Scientist: The binder covers a patch of the target where short helices meet loops rich in serine and glycine, with an arginine and a lysine along one side. The target is methylated-DNA--protein-cysteine methyltransferase from Endozoicomonas montiporae, and the binder is a 65-residue miniprotein.

Target sequence: MTLFHKYLNTPVGRFKLVADQEHLLAGYWVQSADDRSSFDLSQLSDEHPILNRAGIEMQEYMQGKRRSFDVPVKPEGTLFQKQVWQKLLEIPYGATVSYSELASSINNPKASRAVGAAVGKNPLLVFIPCHRVIGSSGALTGYAGGLEAKKWLLTLENP

Starting binder: MKTSKDSKAYQFYLEHREEYLEMYREDRGGFEFVFAGFRDENAKLFTNEEWDDILEWFYEWLKTQ

Backbone model:
Amino acid sequence: MTLFHKYLNTPVGRFKLVADQEHLLAGYWVQSADDRSSFDLSQLSDEHPILNRAGIEMQEYMQGKRRSFDVPVKPEGTLFQKQVWQKLLEIPYGATVSYSELASSINNPKASRAVGAAVGKNPLLVFIPCHRVIGSSGALTGYAGGLEAKKWLLTLENP
Amino acid sequence: MKTSKDSKAYQFYLEHREEYLEMYREDRGGFEFVFAGFRDENAKLFTNEEWDDILEWFYEWLKTQ
């Protein structure tokens, strides 16, 4: 499988996009990339249609001009991880849910730890909106891009 | 840290810190996400400040391990 990448500058740091021929596979801030090394074999491309589309949509989102993404995504993971990520996609712009609510939405209300783990493995930050998951008491307890990015994204979506 | 080491939160931390160490060692990058799920399951036990202190006590202890 041939993978391509592109970098974006965002208000909260340098962001890396990774795609195959047809889908966006990963998006993450490079300073928080400890677990992203599996995408290191990608090739830089300025001409890739999916990467260019994702870049435009990310810029529009960061400017407050876009609330949802149209670029096709294909996050790879376990069946459980994909179920969690699909529920993340259903959280509306400007809304939040708790880890317990997310576990309930996949008919596994006792799985908040496992849901937390799956949220943390989200390969497509922003495009799959894991920043919208917060503690039931309102705590911002984790985000793969760092808590500064999470705060920034939540403030963008609900000023 | 604002929570007393005589508190129920500190006793809870002492009772569970080896479990946090297992979570951390299993997946260092994922630890805080698993901890967030654990915290959410137990959210009513402590205030947000107390939960923040539990995590800080764990990280301070971790430096000595």

Colleague: The binder's second helix makes most of the contacts. All structures and binding effects here are predictions, and they may be mistaken.

Scientist: The first variant combines E19L and R39F. The binder's Glu19 forms a salt bridge with target Arg113, and its Arg39 lies against target Thr141. What happens?

Colleague: It scores far below the starting design, with no reliable bound structure. Trading two charged side chains for hydrophobic ones may leave polar target groups without partners, but either replacement could be responsible. The start remains the working design.

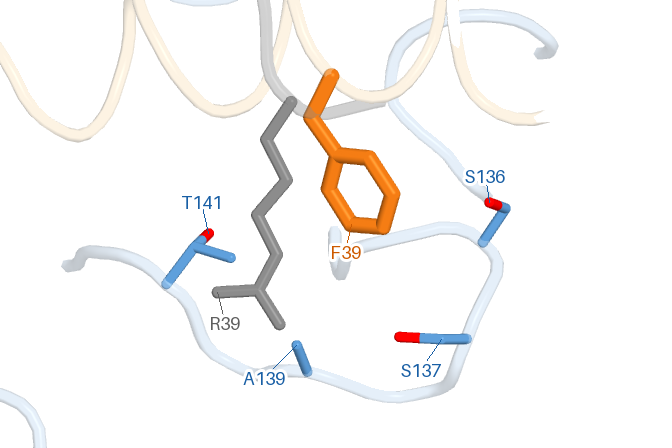
R39F near target Ser136, Ser137, Ala139 and Thr141, with the old side chain gray, the new one orange and the target's residues blue. Here and below, any dashes link polar atoms that lie close in one sampled model; some don't hold up in repeat predictions, and the text doesn't count them.

Scientist: What about G29H with F33V? Gly29 has no lasting contact, while Phe33 rests on the target's Gly116, Gly120, Gly142, Tyr143 and Ala144.

Colleague: Predicted affinity is higher, so this becomes the working design. His29 hydrogen-bonds to the backbone of target Ser32 and Ala144. Val33 gives up Ala144 but adds target Tyr99 and Val119, while binder Glu41 loses a salt bridge to Arg113. Valine may sit more snugly on this glycine-rich surface, and histidine adds polar contacts, but their contributions can't be separated.

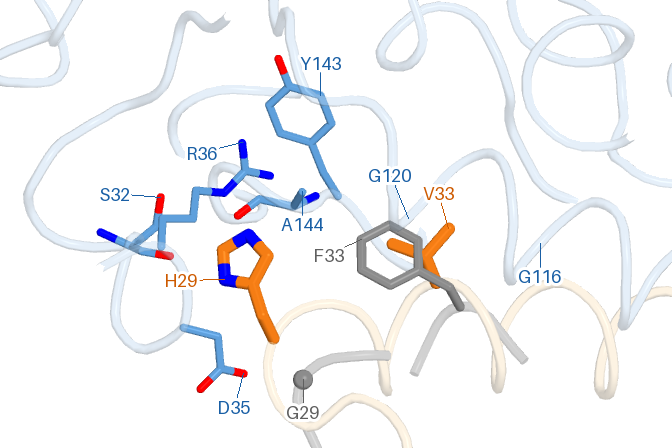
F33V and G29H with target Ser32, Gly116, Gly120, Tyr143 and Ala144.

Scientist: Next is G37L. Gly37 only grazes the target's Tyr99, Ser112, Arg113 and Gly116.

Colleague: That is expected to hurt badly, and no convincing complex emerges. Glycine has no side chain, so its light contacts may mark a spot where the helix comes too close to the target to fit leucine.

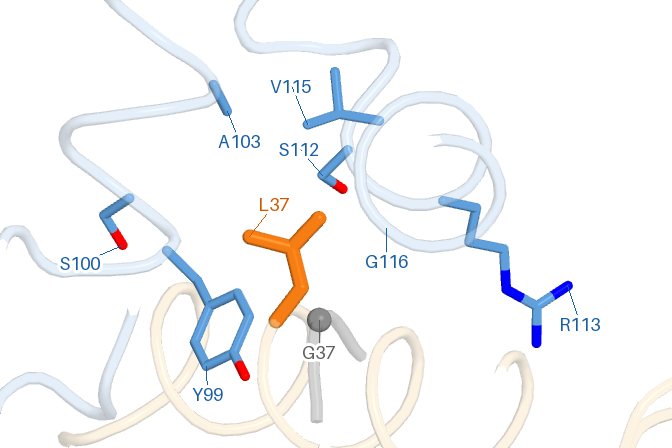
G37L amid target Tyr99, Ser112, Arg113 and Gly116.

Scientist: And D27Q with F38D? Asp27, in a binder loop, makes a salt bridge with target Lys121, and Phe38 brushes target Arg113.

Colleague: The pair scores far below the working design, leaving the binder's placement uncertain. Neutral glutamine cannot keep the salt bridge, and aspartate removes an aromatic ring that may support the binder's own packing. Either loss could matter.

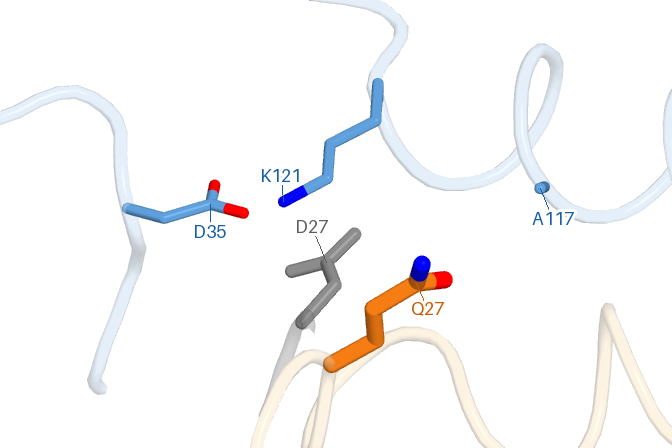
D27Q near target Asp35, Ala117 and Lys121.

Scientist: Take F38W, E41R and A43V together. Besides Phe38's faint contact with Arg113, Glu41 hydrogen-bonds to the backbone of target Ser112 and Arg113, and Ala43 just reaches target Ser136.

Colleague: Predicted affinity is much lower, without a dependable binding pose. An arginine at 41 would bring positive charge beside Arg113, which is a plausible cause, though the added bulk at 38 and 43 could also contribute.

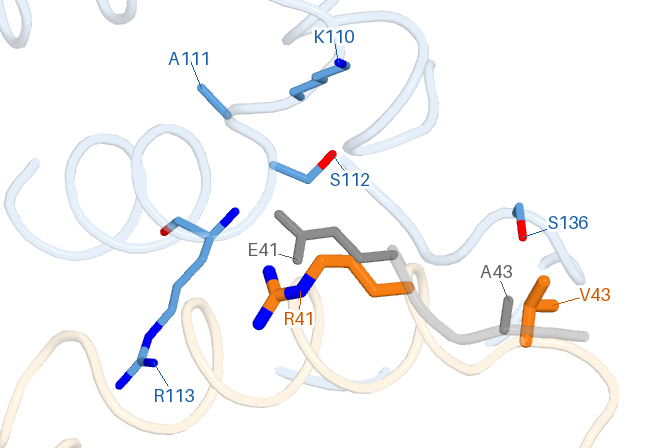
E41R and A43V with target Lys110, Ser112, Arg113 and Ser136.

Scientist: How about R28K and D40N? Arg28 has no steady partner on the target. Asp40 hydrogen-bonds to the backbone of target Tyr99, Ser100 and Ser136, and to both serine side chains.

Colleague: These are expected to hurt greatly, and the complex is no longer well defined. I suspect position 40. Aspartate accepts hydrogen bonds through both carboxylate oxygens, whereas asparagine swaps one for a donor and loses the charge. R28K is a confounding factor, though.

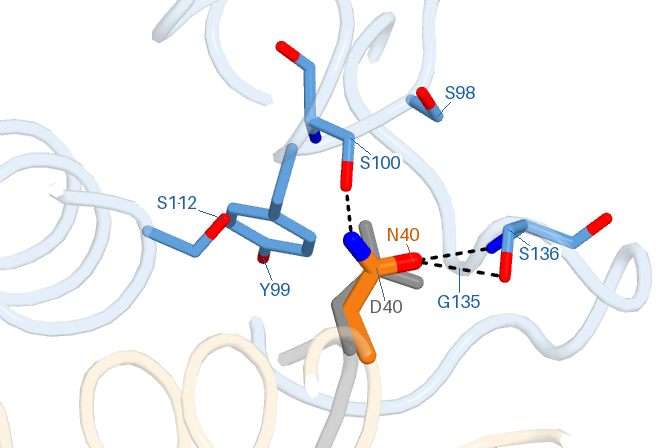
D40N with target Tyr99, Ser100, Gly135 and Ser136.

Scientist: What does A36L do alone? Ala36 packs against the target's Tyr99 and Thr141.

Colleague: It scores far below the working design and yields no trustworthy pose. The methyl group of alanine probably suits this spot, while a branched leucine may crowd it.

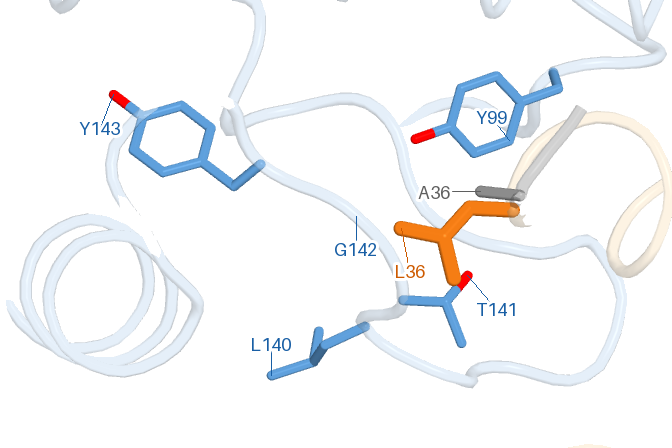
A36L, laid onto the earlier design's pose, with target Tyr99, Thr141 and Gly142.

Scientist: Then D27R, at the aspartate paired with target Lys121?

Colleague: Predicted affinity is far lower, with no settled binding arrangement. Reversing the charge presumably turns attraction to Lys121 into repulsion. Since this replacement comes alone, it supports the idea that losing the acid also mattered in the D27Q variant.

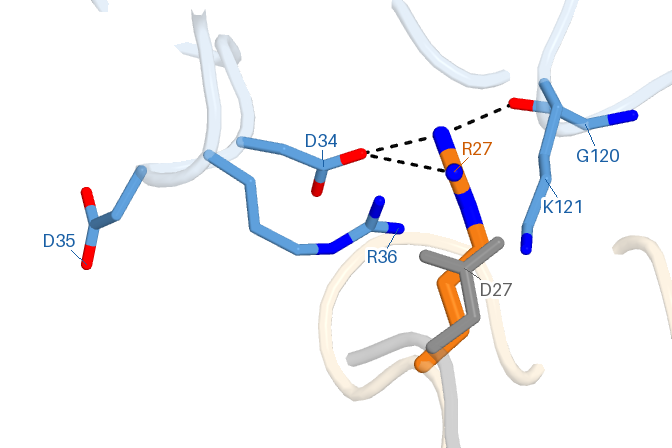
D27R near target Asp35, Arg36 and Lys121.

Scientist: Consider A36K, R39H and D40N. Ala36 touches target Tyr99 and Thr141, Arg39 touches Thr141, and Asp40 holds the hydrogen bonds around Ser100 and Ser136.

Colleague: The combination is expected to hurt severely, and the binder finds no convincing position. Neighboring contacts all change at once, so I can't assign blame, although both variants containing Asn40 fare similarly.

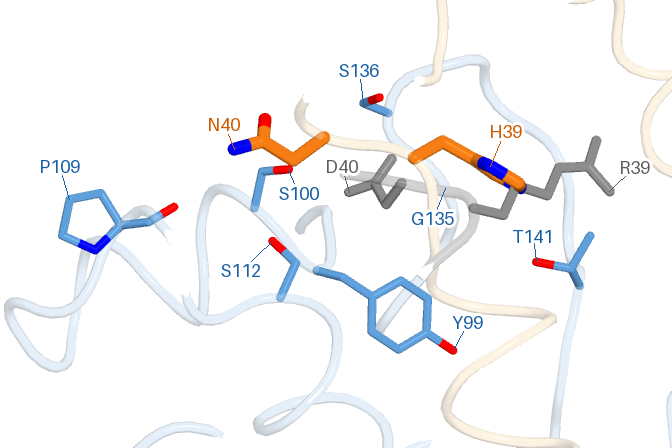
D40N and R39H, laid onto the earlier design's pose, with target Tyr99, Ser100, Ser136 and Thr141.

Scientist: What of E32G, A36G and A43K? Glu32 skims target Gly142, Ala36 sits on Tyr99 and Thr141, and Ala43 lightly meets Ser136.

Colleague: This variant scores below the working design. Both new glycines form backbone hydrogen bonds with Thr141, and Lys43 still hardly reaches Ser136. However, the packing on Tyr99 from position 36 goes, as does packing on Arg113 by binder Glu19 and Met23. Glycines also tend to loosen a helix, which may outweigh the new bonds.

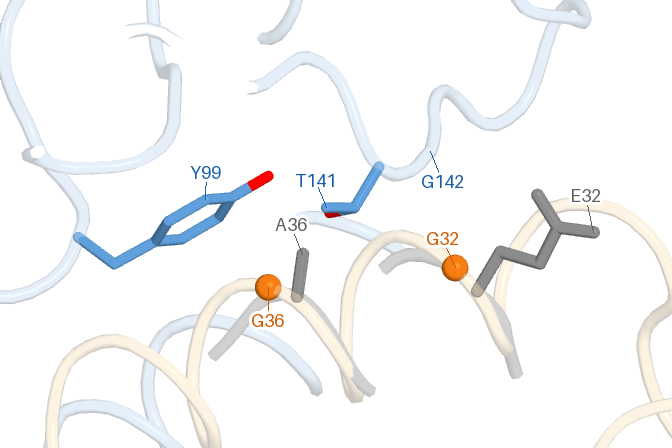
A36G and E32G with target Tyr99, Thr141 and Gly142.

Scientist: And R39K by itself, where the arginine lies on target Thr141?

Colleague: Predicted affinity is much lower, and no reliable complex forms. Lysine keeps the charge, so arginine's reach or its flat guanidinium group may be what counts. That would fit the phenylalanine and histidine variants too, though such a modest contact hardly explains the size of the drop.

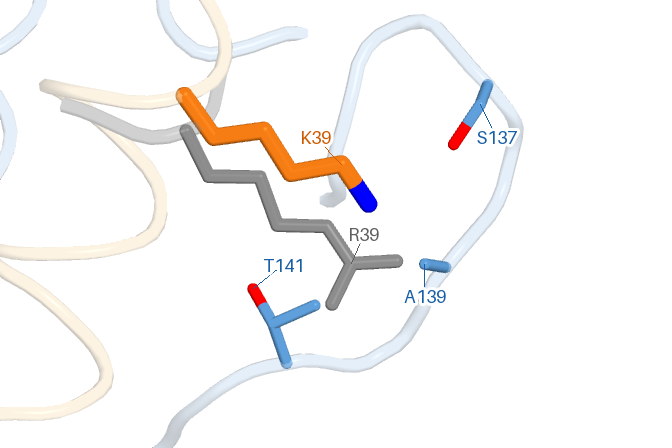
R39K near target Ser137, Ala139 and Thr141.

Scientist: Now V34I. Val34 rests against target Ala117.

Colleague: It is expected to help a great deal and becomes the working design. Ile34 keeps Ala117 and also packs on target Arg113, while binder Glu19 and Glu41 stop packing on that arginine. The extra carbon probably fills space beside the nonpolar part of Arg113, at little cost to the local shape.

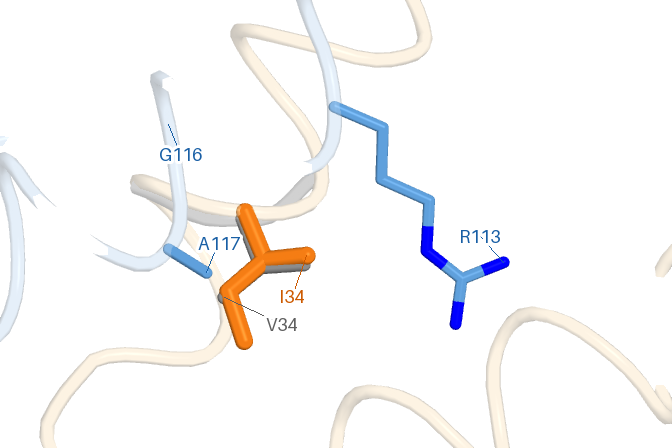
V34I with target Arg113, Gly116 and Ala117.

Scientist: What follows from E19D with I34S? Glu19 still has its salt bridge to target Arg113, and Ile34 contacts Arg113 and Ala117.

Colleague: The variant scores below the working design. The shorter Asp19 scarcely reaches Arg113, although binder Glu22 picks up a salt bridge there, and Ser34 retains only Ala117. Lost hydrophobic packing would fit the V34I result, but Asp19 may share the responsibility.

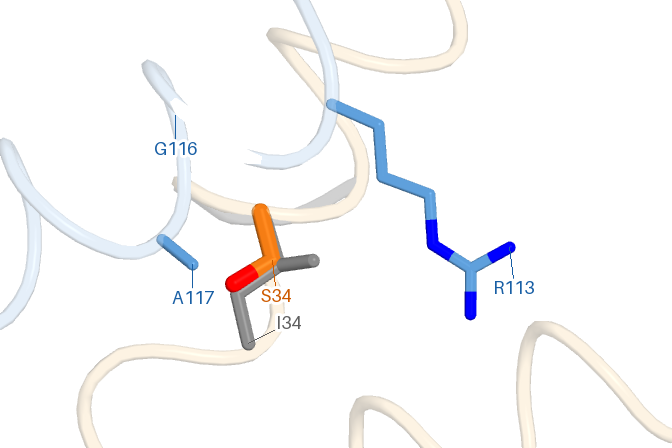
I34S with target Arg113, Gly116 and Ala117.

Scientist: How do A36M and D40E fare? Ala36 contacts target Tyr99 and Thr141, and Asp40 bonds to Tyr99, Ser100 and Ser136.

Colleague: Predicted affinity is lower, though the binder keeps a defined pose. Met36 extends to target Ala139. Glu40 keeps the serine side-chain bonds but loses those to the backbone of Tyr99 and Ser100. Ile34 also slips off Arg113, and Arg39 off Thr141. A longer, flexible side chain can evidently fit at 36, but the two replacements together may nudge the helix out of place.

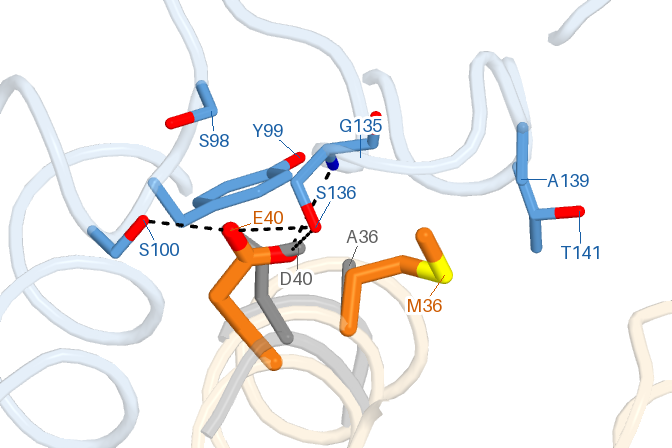
D40E and A36M with target Tyr99, Ser100, Ser136, Ala139 and Thr141.

Scientist: Suppose D40I alone replaces that hydrogen-bonding aspartate, beside target Tyr99, Ser100 and Ser136.

Colleague: It scores far below the working design, with no credible bound structure. An isoleucine side chain cannot accept hydrogen bonds, so it would leave the target's backbone and hydroxyl groups unsatisfied. Taken with the asparagine and glutamate variants, this suggests the site favors a short carboxylate.

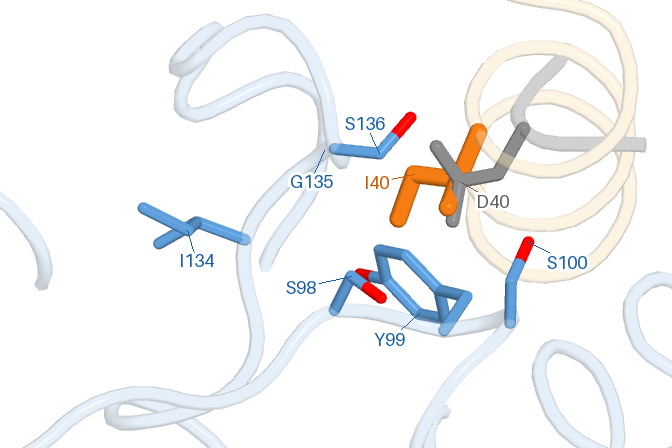
D40I, laid onto the earlier design's pose, with target Tyr99, Ser100, Gly135 and Ser136.

Scientist: Here are Y20L, E32R and F38Y. Tyr20 has no consistent target contact, Glu32 grazes target Thr141 and Gly142, and Phe38 grazes Arg113.

Colleague: Together they are expected to help, and all three enter the working design. Arg32 packs on Thr141 and hydrogen-bonds to its backbone, Tyr38 packs on Arg113, and Leu20 stays off the interface. Binder Phe35 also gains contact with Thr141, and Asn48 bonds to the backbone of target Ser137. Closer contact along the helix probably explains the gain, though no single replacement can be credited.

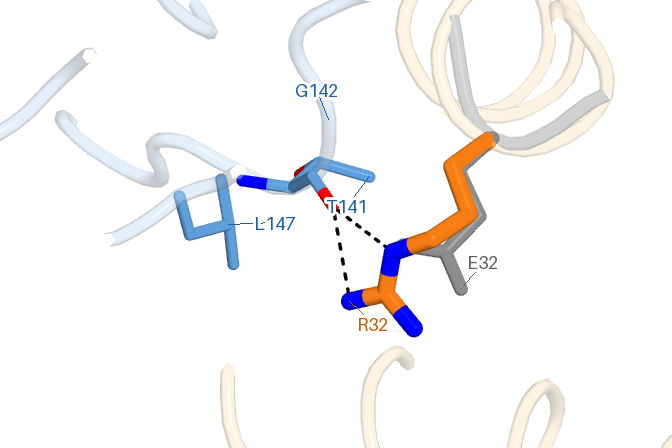
E32R with target Thr141, Gly142 and Leu147.

Scientist: What about A36Q, at the alanine against target Tyr99 and Thr141?

Colleague: That is expected to hurt heavily, and the pose becomes unreliable. Glutamine puts a larger, polar group where a methyl sat. Methionine shows that length alone need not abolish the pose, so shape and polarity probably matter too.

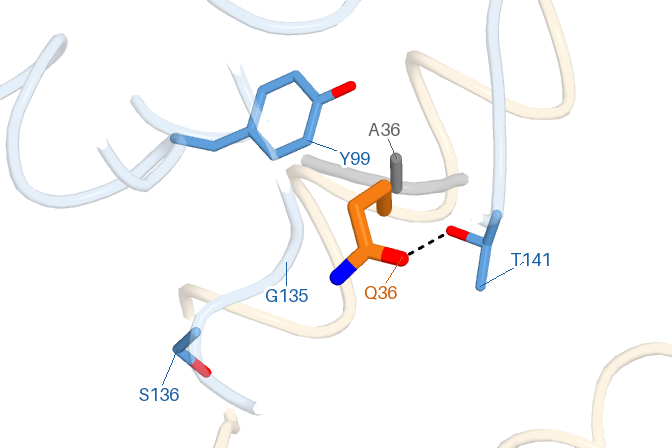
A36Q with target Tyr99, Gly135, Ser136 and Thr141.

Scientist: And G37N, at the glycine lying close to target Tyr99, Ser112, Arg113 and Gly116?

Colleague: Predicted affinity is far lower, again without a well-defined complex. Polar asparagine does as poorly as hydrophobic leucine, which points to a lack of room.

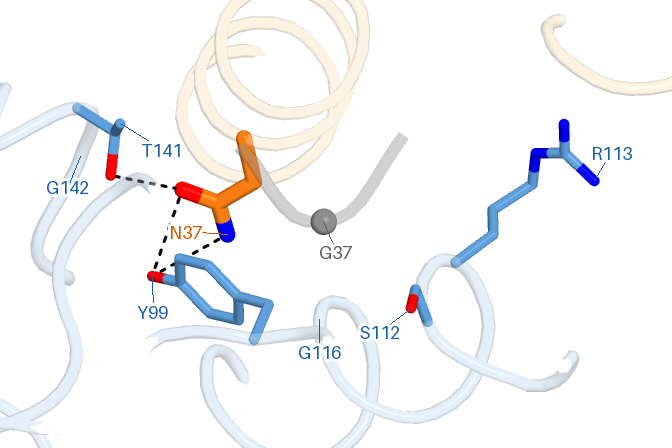
G37N amid target Tyr99, Ser112, Arg113 and Gly116.

Scientist: Which design comes out best overall?

Colleague: The one carrying Y20L, G29H, E32R, F33V, V34I and F38Y. It scores far above the start, and its interface is predicted with confidence.

Final binder: MKTSKDSKAYQFYLEHREELLEMYREDRHGFRVIFAGYRDENAKLFTNEEWDDILEWFYEWLKTQ

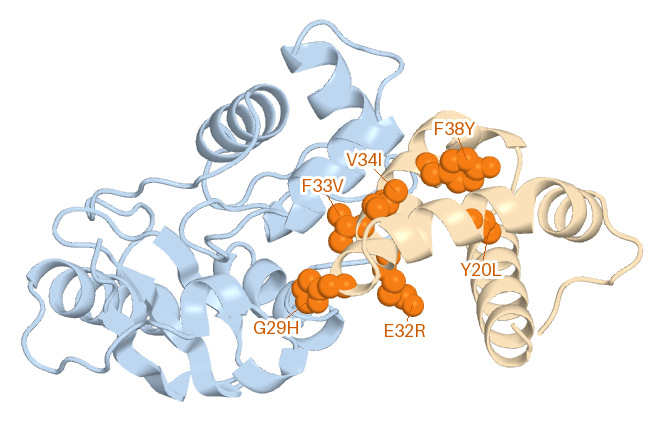
The whole final complex, with the target pale blue, the binder pale orange and the side chains that differ from the start as orange spheres.

Scientist: So what does this target want from a binder?

Colleague: The predictions favor a closely seated second helix, with glycine at 37 and alanine at 36 near target Tyr99, and aspartate at 40 bonding into the site around target Ser100 and Ser136. They favor isoleucine at 34 beside target Ala117, arginine at 39 on target Thr141, and an acid at 27 for target Lys121.

Other preferences rest on combined replacements and are less certain. These are valine at 33 on the glycine-rich surface, histidine at 29 and arginine at 32 bonding to the target's backbone, and glutamate at 19 and tyrosine at 38 beside target Arg113.

The predictions argue against any side chain at 37, extra bulk at 36, loss of the carboxylate at 40, and positive charge facing Lys121 or, more tentatively, Arg113. Even keeping the charge is not enough at 39, where they favor arginine over lysine.